Target, a bacterial Crp/Fnr family transcriptional regulator: MIPDSPFYTHALKVLKQSALFGNLGEPVIQDMLLSFRMETWKRGVIVMDQDKTDQSFYVLISGRVKITRINPDTGRDFTLVLLGPGDGFDVVSLLDGKRHNISVVTLDDIEVVSSPIGTIHDWIEKHTEFNKAFLPYLGKQLRQISDLASDLALHDTETRLAKLFLQHTTQSNPHPRLKLIHDLSHEELASMIGSVRVVVNRHLQELKREGIITVRRGHLEVRELHALMEKIEEHLRLRGKGIENAPIHHSEGYKDRRGNPQKTDT

Starting design, a 78-residue minibinder: MTPEEIKALTEAQLEAMLPRLMRELEAVLESFDEAVEKEGRDSPRTKALLSQFFATGIMILNVADELIMKKLRRAAAQ

The two are predicted to dock like this:
Amino acid sequence: MIPDSPFYTHALKVLKQSALFGNLGEPVIQDMLLSFRMETWKRGVIVMDQDKTDQSFYVLISGRVKITRINPDTGRDFTLVLLGPGDGFDVVSLLDGKRHNISVVTLDDIEVVSSPIGTIHDWIEKHTEFNKAFLPYLGKQLRQISDLASDLALHDTETRLAKLFLQHTTQSNPHPRLKLIHDLSHEELASMIGSVRVVVNRHLQELKREGIITVRRGHLEVRELHALMEKIEEHLRLRGKGIENAPIHHSEGYKDRRGNPQKTDT
Amino acid sequence: MTPEEIKALTEAQLEAMLPRLMRELEAVLESFDEAVEKEGRDSPRTKALLSQFFATGIMILNVADELIMKKLRRAAAQ
Repeated sequence: MIPDSPFYTHALKVLKQSALFGNLGEPVIQDMLLSFRMETWKRGVIVMDQDKTDQSFYVLISGRVKITRINPDTGRDFTLVLLGPGDGFDVVSLLDGKRHNISVVTLDDIEVVSSPIGTIHDWIEKHTEFNKAFLPYLGKQLRQISDLASDLALHDTETRLAKLFLQHTTQSNPHPRLKLIHDLSHEELASMIGSVRVVVNRHLQELKREGIITVRRGHLEVRELHALMEKIEEHLRLRGKGIENAPIHHSEGYKDRRGNPQKTDT
Repeated sequence: MTPEEIKALTEAQLEAMLPRLMRELEAVLESFDEAVEKEGRDSPRTKALLSQFFATGIMILNVADELIMKKLRRAAAQ
């Protein structure tokens, strides 16, 4: 990569602010970027296919991707993870060097930096400071997938939609902001919660009617974060009333020990 | 555990495994951080803990993927 180019400067800024690389010293990040390749993809492209082996690791610099699993019986996709700038993919391949049954699809025009997986493995072995951020980052993604697997049986679609909004909400002035999902289609939201467009549309209309969310020029905004939290909490209380009497606060219980969500820019 | 063994498990068995595996992953990570601080990155214990973290992570992915697929197949059949 060309040092001091506009892309290099932007990539350096993104990596310094990322959970994955932000604990590295700037000279280490600069050295890493010199060895990485810059790549771009158009919106709506399959970067990684379930049927293809890819031996590269990617870090998003701009735009979003979704990681999907196609249901072989229906052909319908199911979104496992939504990624934005500073996120890496495919972390599954880093764990065992094998392609799992996932696809990576662009939601925007994207810019990435890429390196062979073997180079990343060598980096992990060499730089213990990277492991201090990388291993918790892996743990966070594993927890998200584990929670998703559990949620499919334990929660109705309304609660899963509310949890999706809560997971993507950052504190902002004067209202919380949705990150990554603010402009998704109803069909894409449906794929994220294992539902269909019609059901998601109904739930969104109900949340709008209650004043919990608004839609402005195609962008979703959360107006009442506490009301979202109460919907999740009420569902858990009703589900558990025959066994347990105490409600569970999902916003508190979904934080990673390693600072997720250490969000909140004010 | 093999992919075939995981596919043979019920949804209830897969659901029960995930919380245990996640607790194991978190415990391994905590032990890894301690080992790095006390023994350095190159100690045999630190390297073993890193390998254990990856192995546990792979198991979580395989169990979660199978659980998701079983739930999605069941929903489609209804």

The site was a largely helical surface with a hydrophobic centre formed by target V92, L95, L135, L138 and L142, and with R143 at its rim. Target residues I124 to K132 lay at one end, and R69, F78, A149 and L152 at the other. The binder covered it with helices 2 and 3 and the intervening loop. All structures and binding effects described here were predicted computationally, not measured.

## Trial 1: positions 41, 53 and 72

In R41→M/F53→V/L72→I, the replaced arginine had hydrogen-bonded to the target K126 backbone, the phenylalanine had covered target L135 and L138, and the leucine had touched target F78. Predicted binding was weaker. Binder V53 only grazed target L135, while M41 and I72 still found partners, so the missing aromatic ring was a plausible cause.

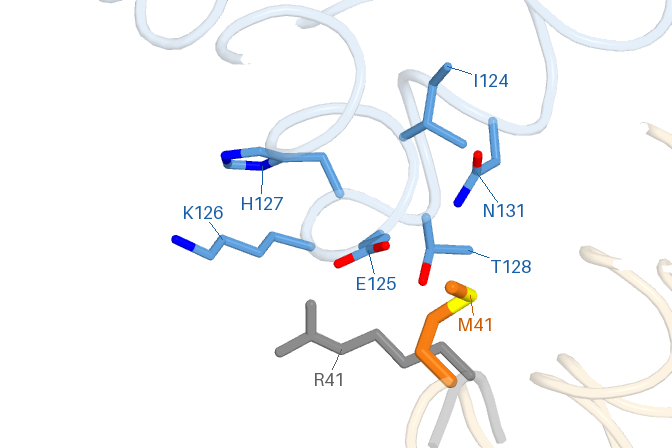
R41→M near target E125 and K126, with the old side chain gray, the new one orange and target residues blue. Throughout, dashed lines are the polar contacts of just the one model drawn; the text counts only contacts that most of the models share.

## Trial 2: positions 26, 57 and 61

E26→D/G57→H/L61→V altered a salt bridge to target R143, a glycine skimming target L95 and L142, and a leucine against target V92, L95 and L142. Computed binding went down sharply, and the binder could not be placed reliably. Crowding by histidine may have contributed.

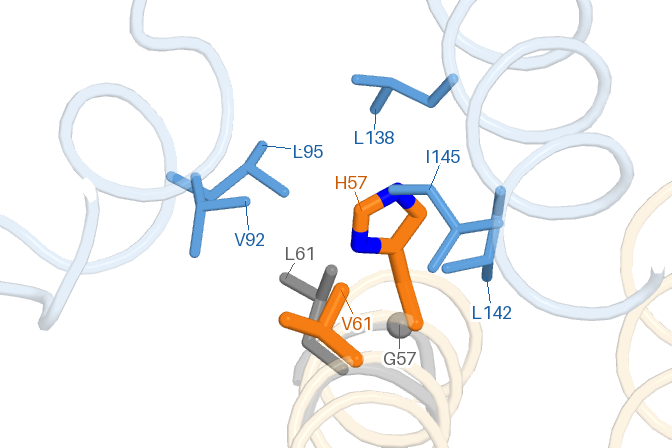
L61→V and G57→H beside target V92, L95 and L142.

## Trial 3: positions 25, 41 and 68

L25→Q/R41→E/I68→V changed the residues meeting target L142, K126 and the F78/A149/L152 patch, respectively. The modelled interaction got much weaker. Binder V68 kept its partners, but Q25 hardly reached target L142, L61 lost target L95 and L142, and E41 hydrogen-bonded near the like-charged target E129. Looser central packing and repulsion were both possible causes.

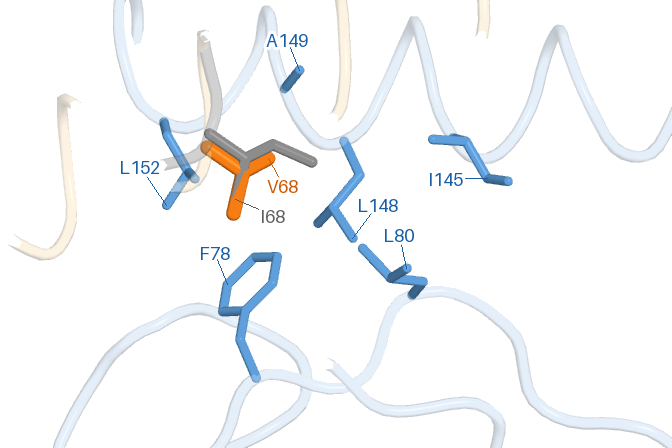
I68→V among target F78, A149 and L152.

## Trial 4: positions 50, 53 and 65

Before L50→E/F53→A/D65→E, the leucine had rested on target I124, E125 and L135 and the phenylalanine on target L135 and L138, while the aspartate paired with target R69. The combination was predicted to be very harmful. No dependable pose emerged, perhaps because hydrophobic cover of target L135 had been exchanged for a charge and a gap.

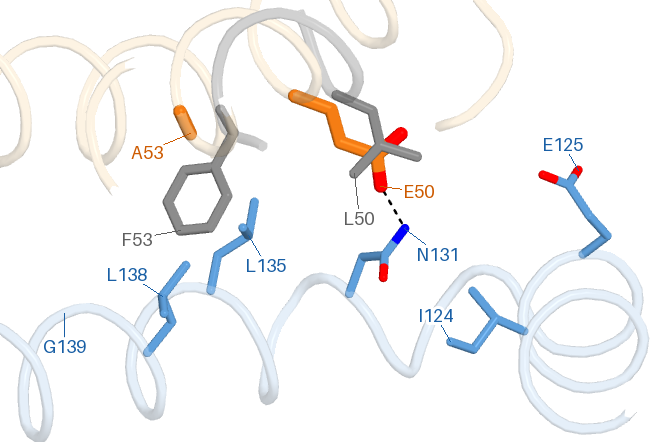
L50→E and F53→A near target I124, L135 and L138.

## Trial 5: positions 29, 41 and 57

L29→Y/R41→Y/G57→M replaced a leucine on target L135 and P136, the arginine on target K126, and the glycine near target L95. Predicted binding was far weaker. Binder M57 reached target L95, L138 and L142, but binder M22 and L25 lost their hold on target L142, suggesting that the added bulk displaced existing packing.

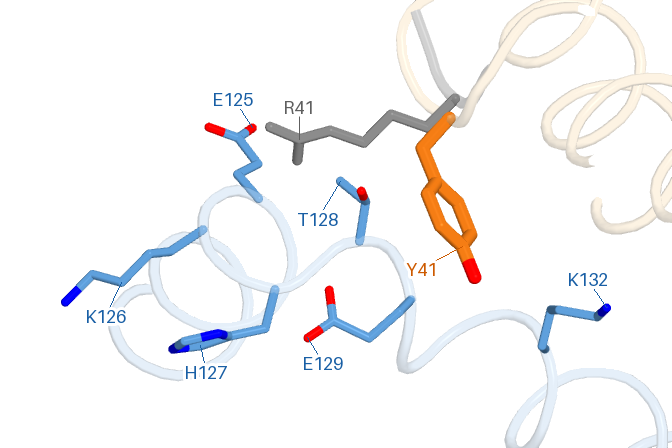
R41→Y beside target T128 and E129.

## Trial 6: position 69

The single substitution M69→T replaced a methionine lying against target R69. Computed binding went up, and this became the best design so far. The threonine hydrogen-bonded to target R69; a small hydroxyl-bearing side chain probably suited that charged neighbour better than a long nonpolar one.

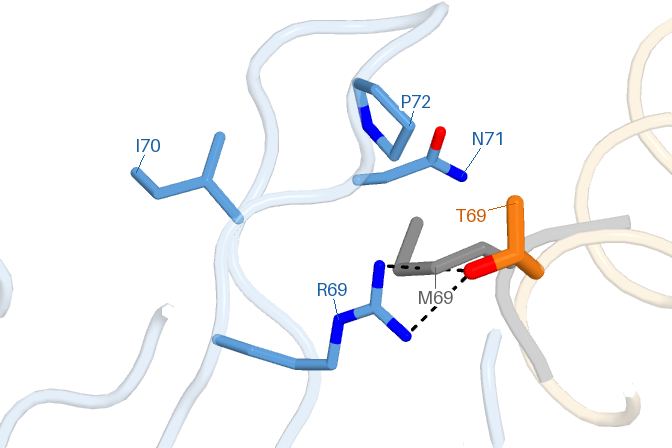
M69→T next to target R69 and N71.

## Trial 7: positions 18, 23 and 65

L18→S/R23→Q/D65→Y involved a leucine on target S146, an arginine without a steady target partner, and the aspartate paired with target R69. The modelled interaction got weaker. Binder Y65 lay against target R69 and L80, but both the salt bridge and the hydrogen bond from binder T69 disappeared. Depriving target R69 of polar partners was a likely cost.

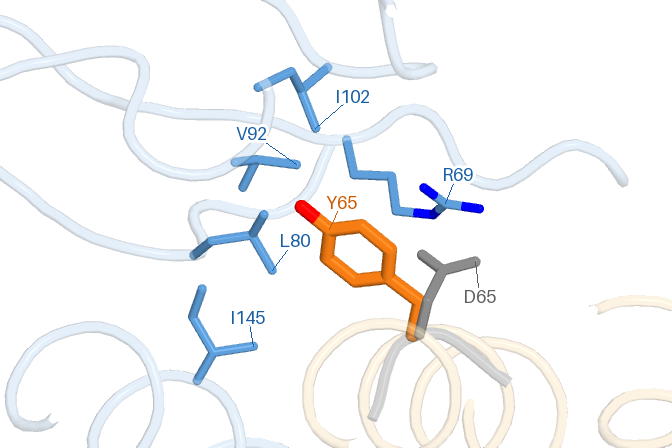
D65→Y near target R69 and L80.

## Trial 8: positions 15, 32 and 57

E15→Q/F32→Y/G57→A changed a glutamate brushing target S150 and A153, a phenylalanine on target N131 and L135, and the glycine near target L95. The set was predicted to be helpful and was carried forward. Binder Q15 hydrogen-bonded to the target S150 backbone, Y32 bonded to target N131 while still covering L135, and A57 met target L95. Any of these could have supplied the gain.

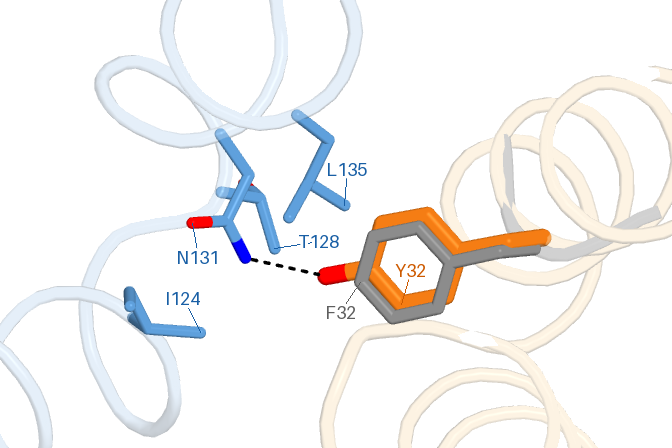
F32→Y beside target N131 and L135.

## Trial 9: positions 33, 57 and 61

In D33→F/A57→G/L61→Y, the aspartate had lacked a lasting target contact, the alanine had touched target L95, and the leucine had met target V92, L95 and L142. Predicted binding was stronger, making this the best design so far. Binder F33 lay across target N131 and K132, and Y61 against target V92 and I145, although Q15 lost its hydrogen bond. Broader aromatic coverage may have helped, but no substitution was tested separately.

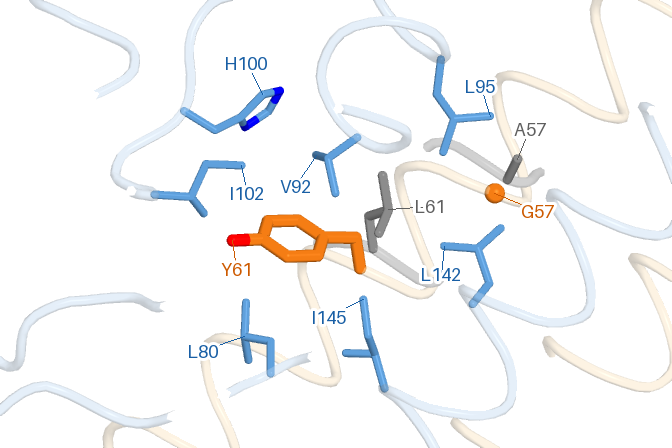
L61→Y and A57→G among target V92, L95 and I145.

## Trial 10: positions 29, 60 and 68

L29→F/I60→W/I68→L replaced the residues on target L135/P136, L142 and F78/A149/L152, respectively. Computed binding went down steeply. Binder W60 extended to target G139 and R143, while neither L68 nor K71 held target L152. The larger rings or the altered branching at position 68 may have disturbed the fit.

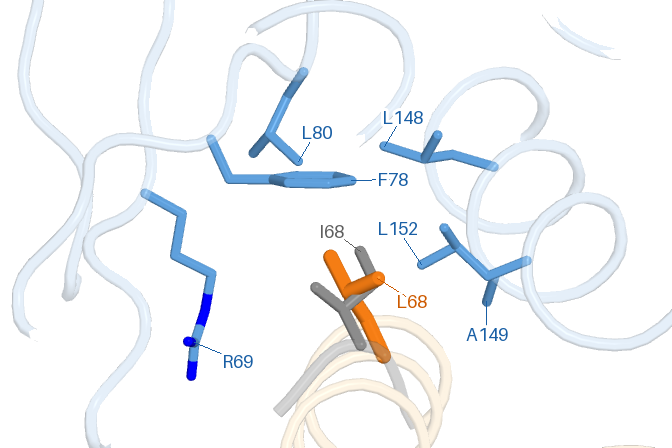
I68→L near target F78, A149 and L152.

## Trial 11: position 60

I60→N put a polar amide in place of an isoleucine touching target L142. It was predicted to be harmless, but was not retained. The asparagine made no sustained target contact, implying that the original packing was dispensable.

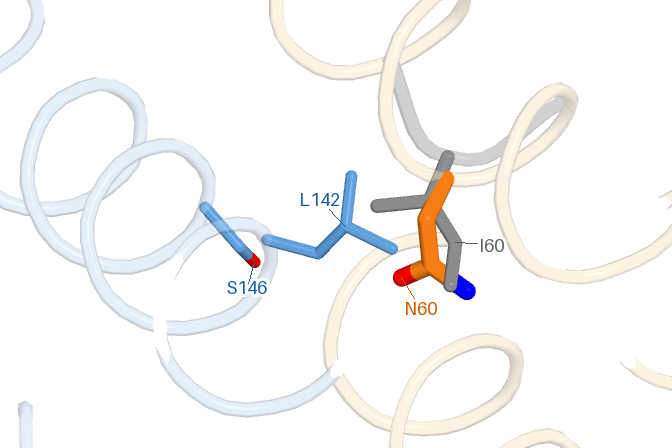
I60→N beside target L142 and S146.

## Trial 12: positions 26, 29 and 57

E26→N/L29→I/G57→E affected the salt bridge to target R143, the leucine on target L135 and P136, and the glycine facing target L95 and L142. Predicted binding was weaker. Binder N26 hydrogen-bonded to target R143, I29 kept its partners, and E57 lodged among target L95, L138 and L142. Burying a carboxylate there probably cost more than its hydrogen bond to the target G139 backbone repaid.

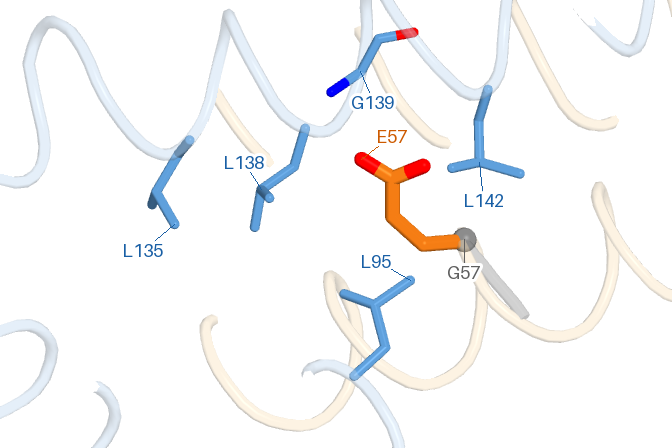
G57→E among target L95, L138, G139 and L142.

## Trial 13: positions 41, 61 and 71

R41→F/Y61→M/K71→G exchanged the side chains on target K126/T128, V92/I145 and L152/A153, respectively. Computed binding stayed about level, and the substitutions were not kept. Binder F41 spread over target E125 to T128, M61 touched target V92, L142 and I145, and G71 was disengaged. Tyrosine thus seemed unnecessary at position 61, although gains and losses could have cancelled.

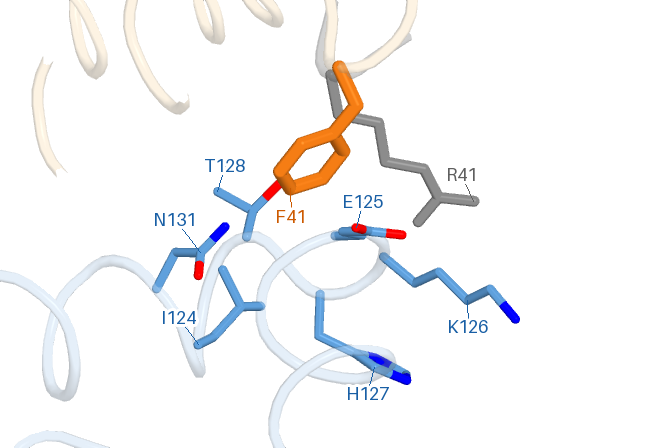
R41→F alongside target E125, K126, H127 and T128.

## Trial 14: position 50

L50→V shortened a side chain resting on target I124 and L135. The modelled interaction hardly changed, and the best design so far stood. Valine only brushed target I124, but new packing elsewhere, including binder F54 on target H121, may have compensated.

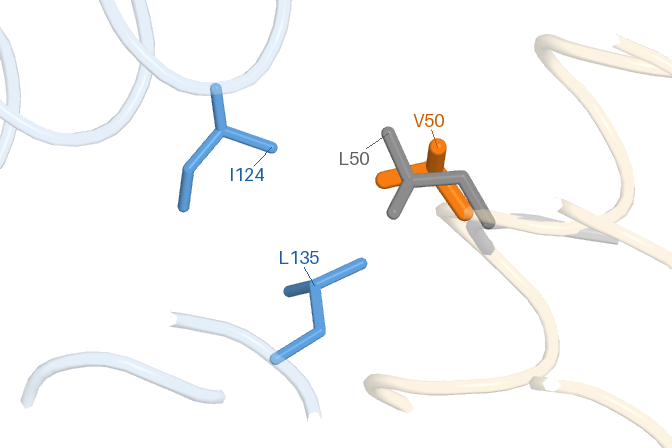
L50→V near target I124 and L135.

## Trial 15: position 57

G57→R replaced the glycine that lightly touched target L95 and L142. Predicted binding was much weaker, with no trustworthy placement of the binder. Together with the histidine, methionine and glutamate variants, this suggested that the hydrophobic space had room for little more than alanine.

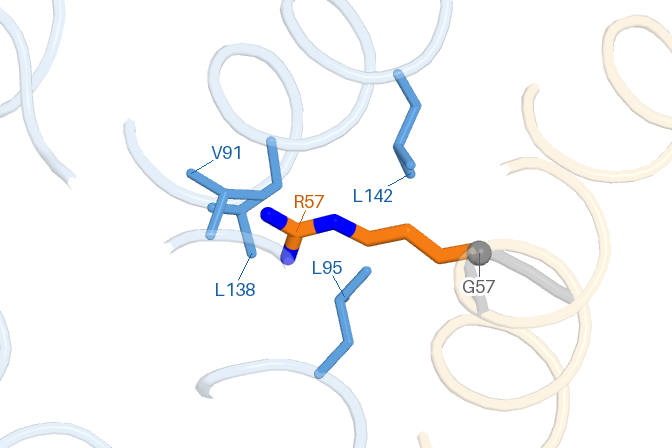
G57→R laid onto the earlier design's pose, beside target V91, L95, L138 and L142.

## Trial 16: positions 26, 41 and 72

E26→N/R41→V/L72→E changed the partners of target R143, K126/T128 and F78, respectively. Computed binding was essentially unchanged, and the set was not adopted. Binder N26 scarcely reached target R143 and V41 touched target T128, while E72 formed a salt bridge with target R69 and a hydrogen bond with target N71. These polar gains may have offset the losses.

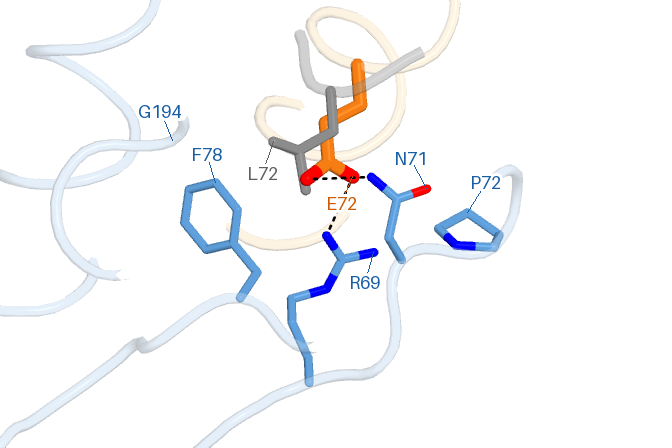
L72→E near target R69, N71 and F78.

## The resulting design

The best design overall came from trial 9 and carried E15→Q/F32→Y/D33→F/L61→Y/M69→T. Its predicted binding was far stronger than that of the starting design.

Final sequence: MTPEEIKALTEAQLQAMLPRLMRELEAVLESYFEAVEKEGRDSPRTKALLSQFFATGIMIYNVADELITKKLRRAAAQ

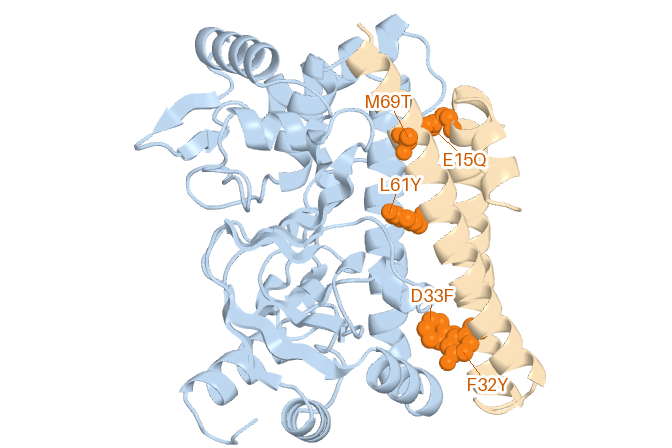
The final complex, with the target pale blue, the binder pale orange and side chains that differ from the start as orange spheres.

## What the target wants

The predictions favored hydrophobic cover of the target's central leucines by binder L29, F53 and F54, with a sizeable residue such as tyrosine or methionine at position 61, over target V92 and I145. Binder position 57 did best as glycine or alanine. At one end, the favored design placed Y32 and F33 around target N131. At the other, it placed I68 on target F78, A149 and L152, and offered target R69 the polar partners D65 and T69. Only T69 was shown to improve computed binding on its own. Binder positions 26, 41, 50, 60, 71 and 72 tolerated some change.

The clearest thing to avoid was a long or charged side chain at binder position 57. On the less certain evidence of combined substitutions, the predictions also disfavored shrinking binder F53, putting valine at 61 or an aromatic ring at 29, replacing D65 or I68, and making L25 or L50 polar.